A histidine on one of the target's helices sits beside a patch of strands that carry both hydrophobic side chains and lysines. This is the site, on a bacterial DUF541 domain-containing protein, that a helical minibinder of 69 residues is modelled to cover.

Target: MSKYIPILLFTLSLFVTKACYPVSHVIIGDKKTPINYADVKVYTDYPDNYEKIAIIESSSDLAYKDFSIELTHQEKTNKALERLKKEAALLGANGVVIQNISTNIKQHFSYNENGASSRHEKQKELNAIAIFVK

Starting binder: DVEEIIEIAKKKGSPKLAAKYYREMIKKGGEDALEEIIKQIREIDEKADKNGDDDTEFFAMQVLILLQQ

Backbone model:
Amino acid sequence: MSKYIPILLFTLSLFVTKACYPVSHVIIGDKKTPINYADVKVYTDYPDNYEKIAIIESSSDLAYKDFSIELTHQEKTNKALERLKKEAALLGANGVVIQNISTNIKQHFSYNENGASSRHEKQKELNAIAIFVK
Amino acid sequence: DVEEIIEIAKKKGSPKLAAKYYREMIKKGGEDALEEIIKQIREIDEKADKNGDDDTEFFAMQVLILLQQ
Repeated sequence: MSKYIPILLFTLSLFVTKACYPVSHVIIGDKKTPINYADVKVYTDYPDNYEKIAIIESSSDLAYKDFSIELTHQEKTNKALERLKKEAALLGANGVVIQNISTNIKQHFSYNENGASSRHEKQKELNAIAIFVK
Repeated sequence: DVEEIIEIAKKKGSPKLAAKYYREMIKKGGEDALEEIIKQIREIDEKADKNGDDDTEFFAMQVLILLQQ
């Protein structure tokens, strides 16, 4: 009688799916046909006529193992913005309204015989609303 | 001068106001003025990032977005 095995597998899958996500969204409106992300316009405030599609969070995080490259501040911001536009385009949004930028600090610890060391890595996170401008 | 415009517009919460003033400077100074203004705003953004000033960093990013449109 192992009723905990399904719960454990579900819980583990949630952790696995969260560990490597440089972008996420919550649908709050109707998705549209995907478009080219180069056609997604970035807004600093809401335009006159639009529909909301989703809340999107994007990150500069290099989840795919290119630790030999350190991005400048501008490159991190551009990476997060590129990811934001790509996610919006997949949802059929032709615009994003930028809400916030924040810094997430990751610590990397290592141990050896002589003690512990740590390294800080700064990542940029963008929060935006994906919209469809009529 | 660039820093002063950012500070004034930030107090009013209006990145569009900053973009308006910078566009006027660009109109007078041409493409060379545009490059210099963008460079200085990026330096303000980078300094704000180093200092943990998220509000100024976000504001500078919004102004850069507006100027490139």

Every structure and every effect on binding described here comes from computation, not measurement. Each variant is built on the reference, the best design so far, and compared with it. Replacements are always in the binder.

## Variant 1: E46M

Glu46, on the binder's third helix, only grazes the target's histidine, His73. With E46M the design is predicted to bind worse. Methionine does pack against the ring, so added contact alone is evidently not enough, perhaps because a charge suits this polar spot better. The starting design remains the reference.

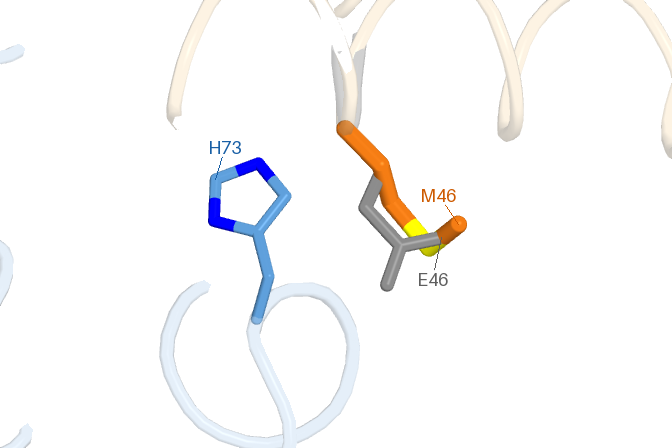
E46M beside target His73, with the old side chain gray, the new one orange and target residues blue. Here and below, any dashes link polar atoms that lie close in one sampled model; the text goes by what most predictions agree on, which may be fewer bonds.

## Variant 2: Q62I

Gln62, on the fourth helix, rests against Thr44 in a target loop. Q62I is predicted to be severely damaging and is dropped. No reliable bound arrangement emerges, so any explanation is tentative: isoleucine branches close to the backbone and lacks glutamine's polar tip, and may fit this loop poorly.

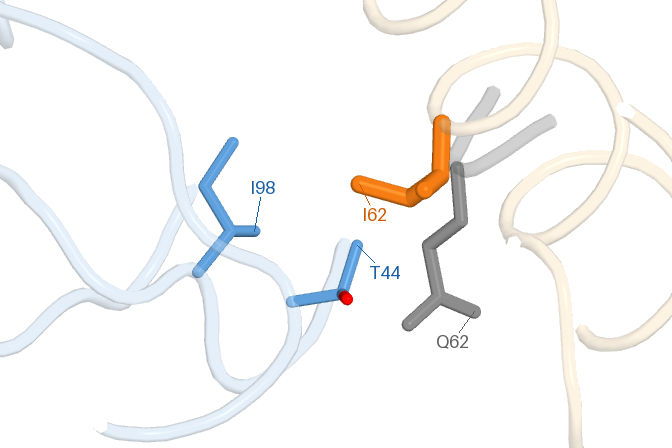
Q62I with target Thr44 and Ile98.

## Variant 3: K16H and Q62H

K16H replaces a lysine on the second helix that forms a salt bridge with target Asp45, while Q62H changes the glutamine lying against Thr44. The pair ranks lower and is set aside. His16 hydrogen-bonds to Thr44, and His62 touches target Thr44 and Ile98. The lost salt bridge may outweigh these gains, though either replacement could be responsible.

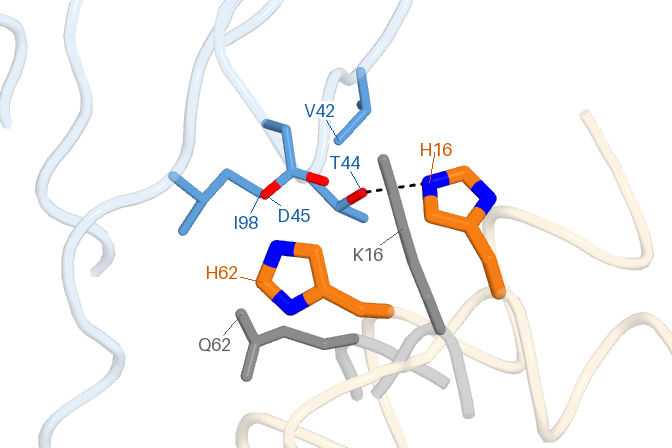
K16H and Q62H with target Val42, Thr44, Asp45 and Ile98.

## Variant 4: Q69N

The binder's last residue, Gln69, hydrogen-bonds to the backbone of target Val42. Q69N underperforms in silico, so glutamine stays. Asparagine offers the same amide on a shorter stem and merely brushes target Lys41 and Val42, which suggests that the bond depends on reach.

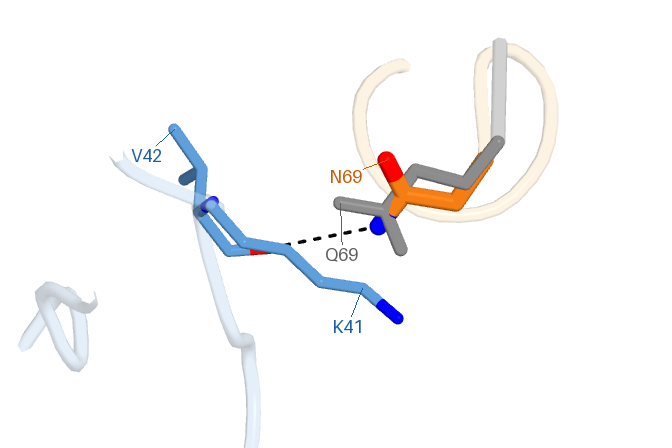
Q69N with target Lys41 and Val42.

## Variant 5: D54E

Asp54, on the fourth helix, makes only faint contact with target Thr103. D54E is predicted to bind better and becomes the reference. Glutamate packs against target Ser102 and hydrogen-bonds to the backbone of Thr103. The extra methylene probably lets the same charged group reach the strand.

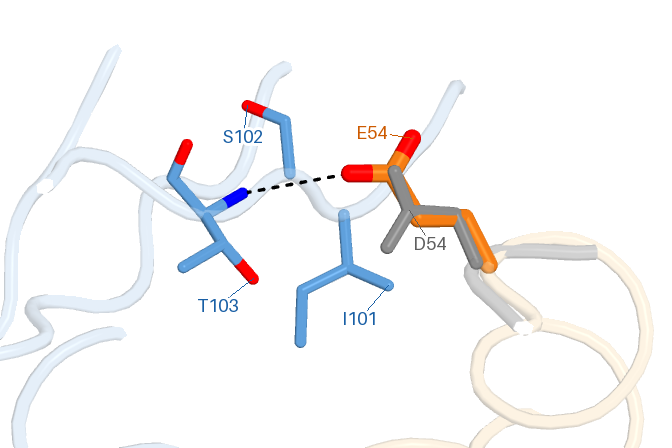
D54E with target Ile101, Ser102 and Thr103.

## Variant 6: R42Q and K50D

Both replacements lie on the third helix, where binder Arg42 leans on target Gln74 and Lys50 has no consistent partner. Together, R42Q and K50D are predicted to be advantageous, and both are carried forward. Gln42 keeps the contact with Gln74, while Asp50 just reaches target Lys122. Shedding positive charge near the target's lysines may help, but the individual contributions are unknown.

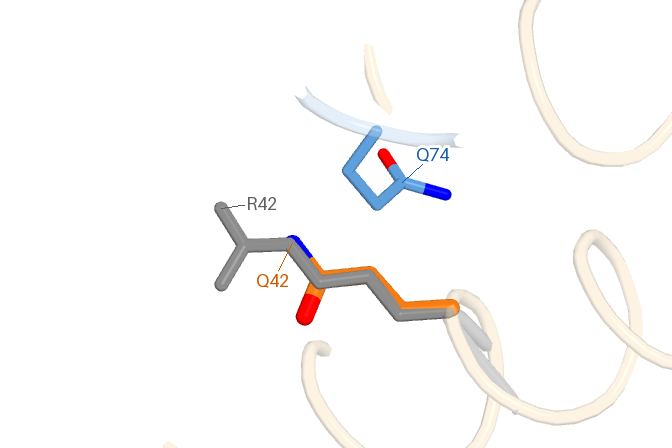
R42Q with target Gln74.

## Variant 7: F58L and Q62R

Binder Phe58 lies along the target strand from Ile98 to Ile101, and Gln62 sits against Thr44. Combining F58L with Q62R gives a design that ranks lower, leaving the reference unchanged. Leu58 covers only Asn100 and Ile101. Arg62 keeps Thr44 and hydrogen-bonds to the backbone of Ile98, but binder Gln69 no longer packs on target Val42. The longer arginine may disturb this end of the interface, although it is not tested alone.

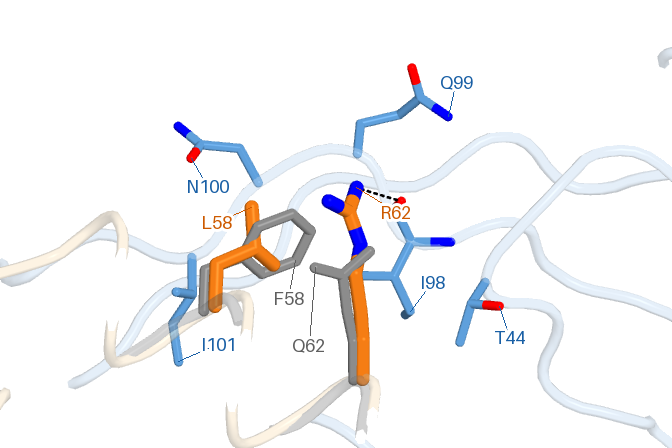
F58L and Q62R with target Thr44 and the strand from Ile98 to Ile101.

## Variant 8: D45A and F58L

D45A removes a binder aspartate that hydrogen-bonds to target His73 and Gln74, and F58L again shrinks the side chain on the Ile98 strand. This combination outperforms the reference in silico and takes its place.

Ala45 hardly meets His73, and Leu58 packs on Ile98 and Ile101. New contacts appear elsewhere: binder Pro15 meets Thr44, Asp49 hydrogen-bonds to Thr103, and Asp50 forms a salt bridge with Lys122. Smaller side chains may let the binder settle differently. Neither replacement can take sole credit, but leucine is evidently workable at 58, which points toward Q62R as the likelier problem in variant 7.

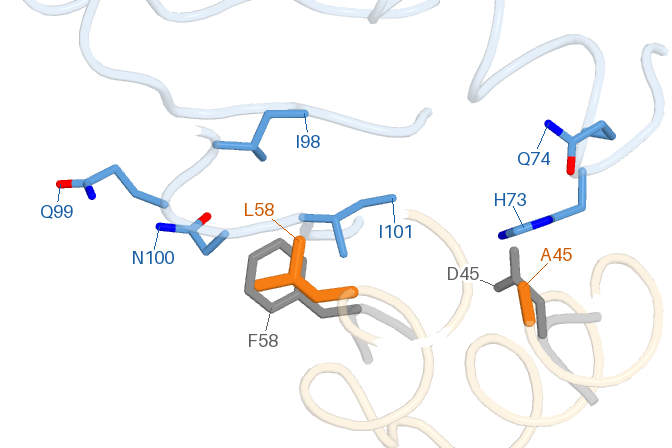
D45A and F58L with target His73, Gln74 and the strand from Ile98 to Ile101.

## Variant 9: D50N

D50N takes the charge off binder Asp50, which now pairs with target Lys122. The change is predicted to be neutral, and aspartate is retained. Asn50 makes only glancing contact with the lysine, so that salt bridge seems to add little, as is common for ion pairs exposed to water.

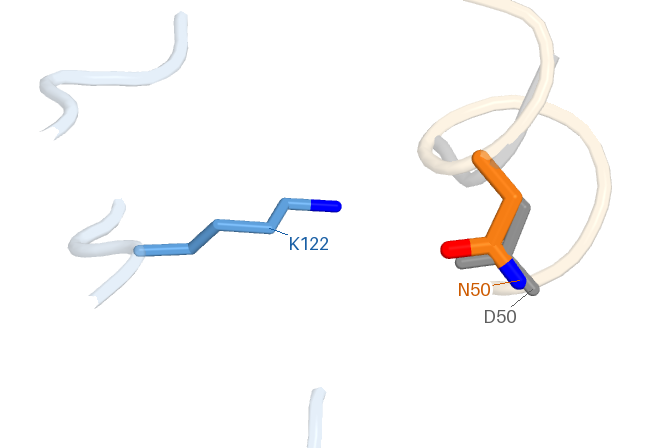
D50N with target Lys122.

## Variant 10: K16E and L66F

K16E reverses the charge that pairs with target Asp45, and L66F enlarges a fourth-helix residue touching Thr44. The design is predicted to bind far worse and is discarded. The salt bridge disappears, and although Phe66 still meets Thr44, binder Gln62 and Gln69 lose their packing. Repulsion between Glu16 and target Asp45 is a plausible cause, as is crowding by the new ring.

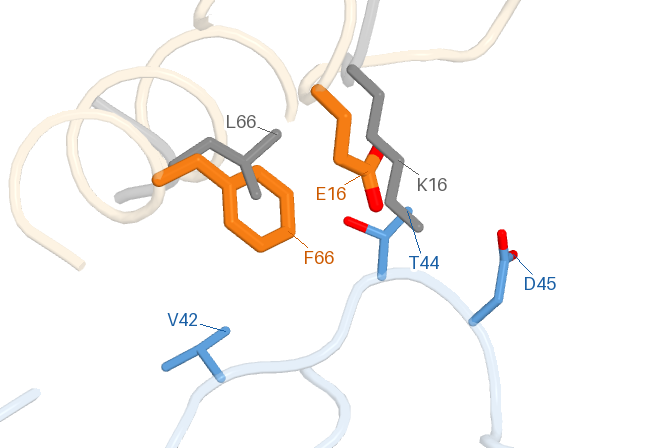
K16E and L66F with target Val42, Thr44 and Asp45.

## Variant 11: E57K

Glu57, on the fourth helix, hydrogen-bonds to target His73, packs against it and Ile101, and forms a salt bridge with Lys124. E57K ranks far lower, so glutamate stays. The complex can no longer be modelled with confidence. Presumably lysine both forfeits the carboxylate's interactions and repels Lys124.

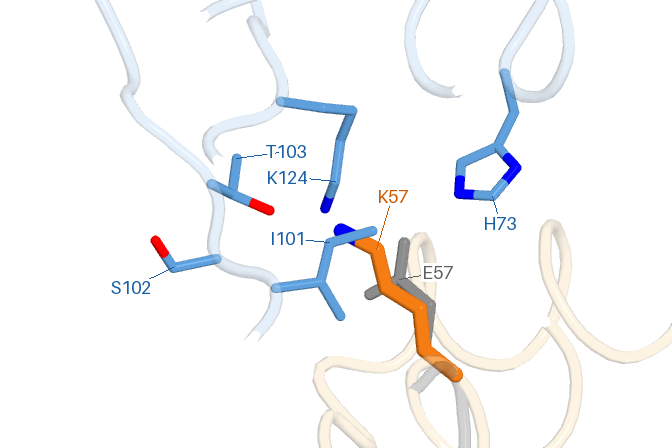
E57K laid onto the earlier design's pose, with target His73, Ile101, Ser102, Thr103 and Lys124.

## Variant 12: Q62A

Q62A trims the binder glutamine resting on target Thr44 to a methyl group. It is predicted to be strongly deleterious and is not kept. Alanine still touches Thr44, but binder Pro15 loses that threonine, Ile65 loses Leu81, and Gln69 loses Lys41. Since smaller, branched and bulkier residues have all appeared here in lower-ranked designs, glutamine's particular shape and polarity may help seat this end of the binder.

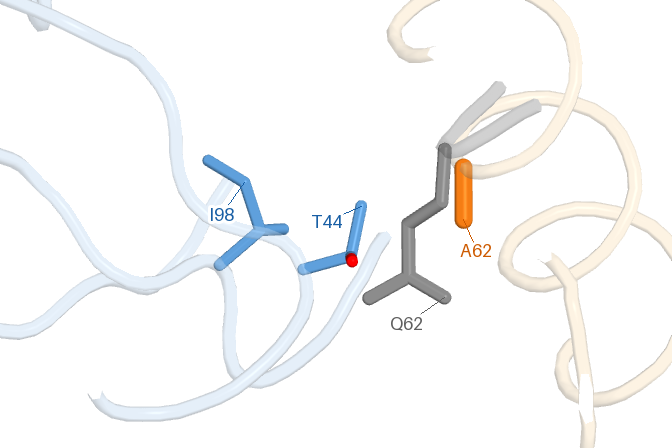
Q62A with target Thr44 and Ile98.

## Variant 13: E57V

E57V puts a small hydrophobic side chain where the binder's glutamate links target His73, Ile101 and Lys124. Predicted binding is much worse, and the reference stands. No dependable pose is found. Valine brings no positive charge, so repulsion is unlikely to be the whole story in variant 11; losing the carboxylate appears costly in itself.

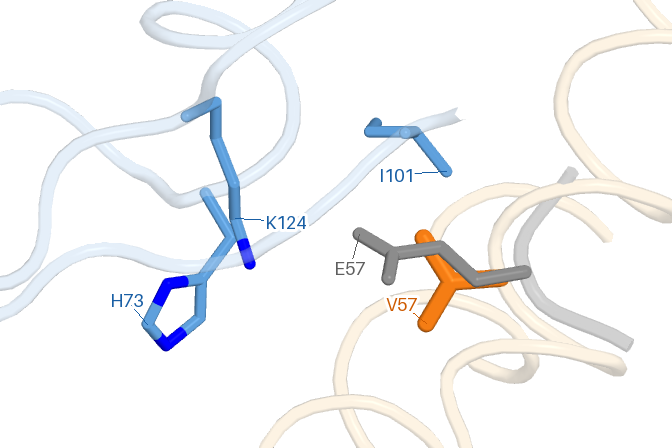
E57V with target His73, Ile101 and Lys124.

## Variant 14: E57G

E57G removes that side chain altogether, along with its contacts to His73, Ile101 and Lys124. The variant underperforms badly in silico and is dropped. Again the binder's placement is uncertain. Glycine cannot clash, which strengthens the case that the missing interactions matter, though it may also loosen the helix.

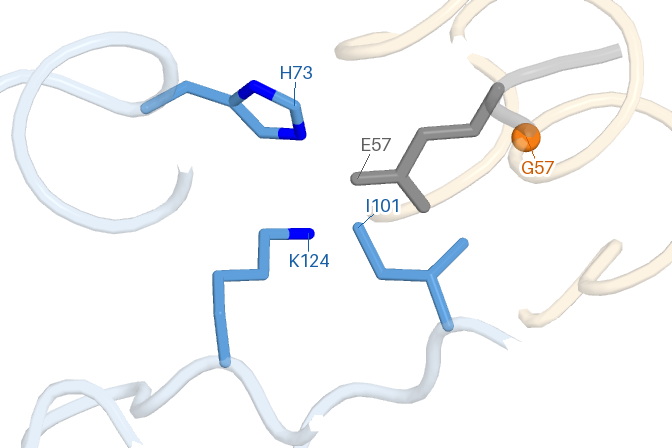
E57G with target His73, Ile101 and Lys124.

## Variant 15: K11R

Lys11, on the binder's first helix, has no lasting contact with the target. K11R is predicted to be tolerated, ranking about level with the reference, which keeps its lysine. Arginine finds no partner either, as expected for a like-for-like exchange away from the interface.

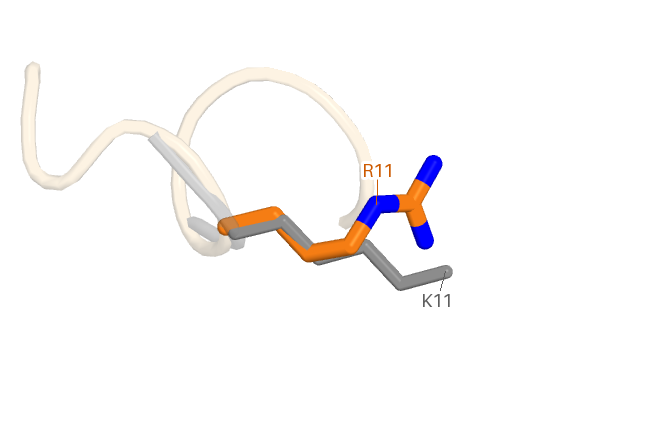
K11R, with no target residue close enough to be drawn.

## Variant 16: L64Q

Leu64, on the fourth helix, lies at the fringe of the interface and skims target Gln74. L64Q is predicted to be beneficial and gives the new reference. Glutamine touches Gln74 just as lightly, so the contacts do not explain the gain. A polar side chain may simply suit this edge better.

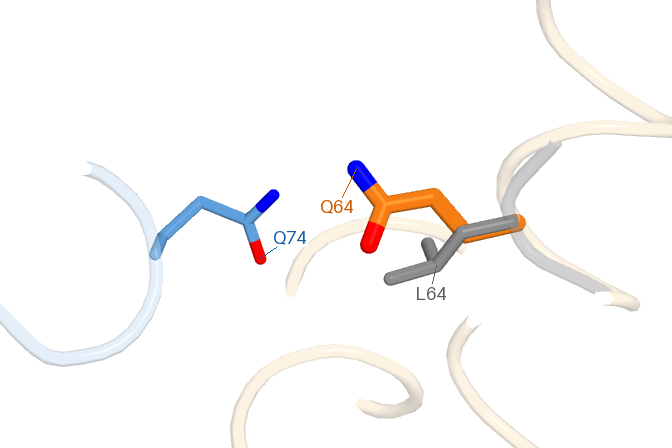
L64Q with target Gln74.

## Variant 17: D49E and E57F

Binder Asp49 packs on target His73, hydrogen-bonds to Thr103 and forms salt bridges with Lys122 and Lys124. D49E lengthens it, while E57F puts an aromatic ring in place of the other acid serving His73 and Lys124. The pair ranks far lower and is abandoned. No convincing complex is obtained. Given the earlier results at 57, E57F could account for this alone, so little can be concluded about D49E.

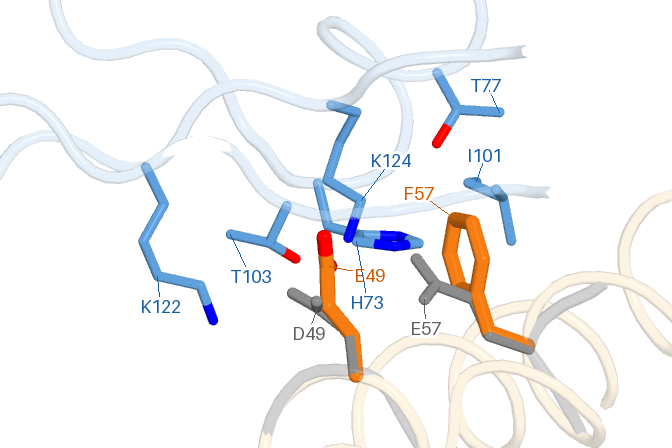
D49E and E57F laid onto the earlier design's pose, with target His73, Thr77, Ile101, Thr103, Lys122 and Lys124.

## Variant 18: E54Q and E57D

E54Q neutralizes the binder glutamate lying against target Ser102, and E57D shortens the one that links His73, Ile101 and Lys124. This design is predicted to bind worse and is not adopted. Gln54 still meets Ser102, and binder Gln64 gains a hydrogen bond to Gln74. Asp57 stops packing on His73 but keeps its hydrogen bond, salt bridge and Ile101 contact. Retaining the carboxylate probably explains why the loss is milder than with other replacements at 57, though either change could cause it.

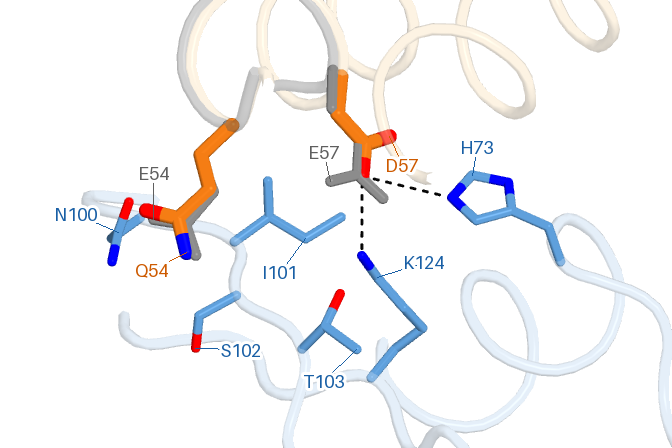
E54Q and E57D with target His73, Asn100, Ile101, Ser102, Thr103 and Lys124.

## The resulting design

The best design overall is variant 16, carrying R42Q, D45A, K50D, D54E, F58L and L64Q. It is predicted to bind far better than the starting design, and its interface is modelled with confidence.

Final binder: DVEEIIEIAKKKGSPKLAAKYYREMIKKGGEDALEEIIKQIQEIAEKADDNGDEDTELFAMQVQILLQQ

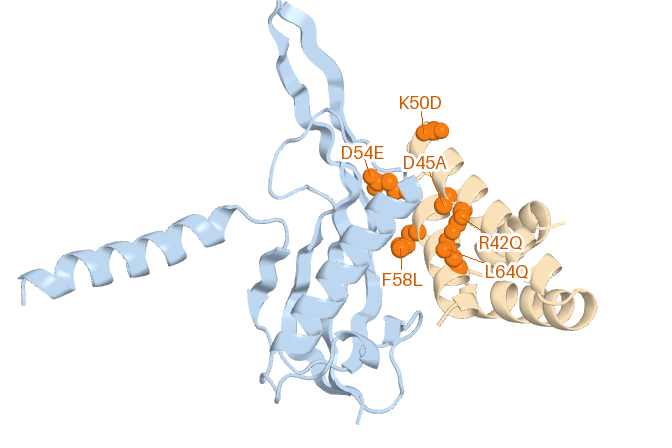
The whole final complex, with the target pale blue, the binder pale orange and side chains that differ from the start as orange spheres.

## What this target wants

Above all, the predictions favor acidic side chains facing target His73, Lys122 and Lys124. Binder Glu57 has the strongest support. Asp49 is well connected beside it, though never replaced alone, and glutamate outranks aspartate at 54, next to Ser102 and Thr103.

Hydrophobic packing comes from binder Leu58, Met61 and Ile65, which between them cover target Val42, Thr77, Leu81, Ile98, Ile101 and Leu126. Around the Thr44 loop, the predictions favor glutamine at 62, flanked by Pro15 and Leu66, and a glutamine at 69 long enough to reach the backbone of target Val42. Lys16 opposite target Asp45 also looks worth keeping, although it was only changed in pairs. At the margins, polar Glu46 and Gln64 rank above the hydrophobic alternatives tried.

The modelled results argue against removing the acid at 57, exchanging Gln62, shortening Gln69, and assuming that an extra contact makes a better design.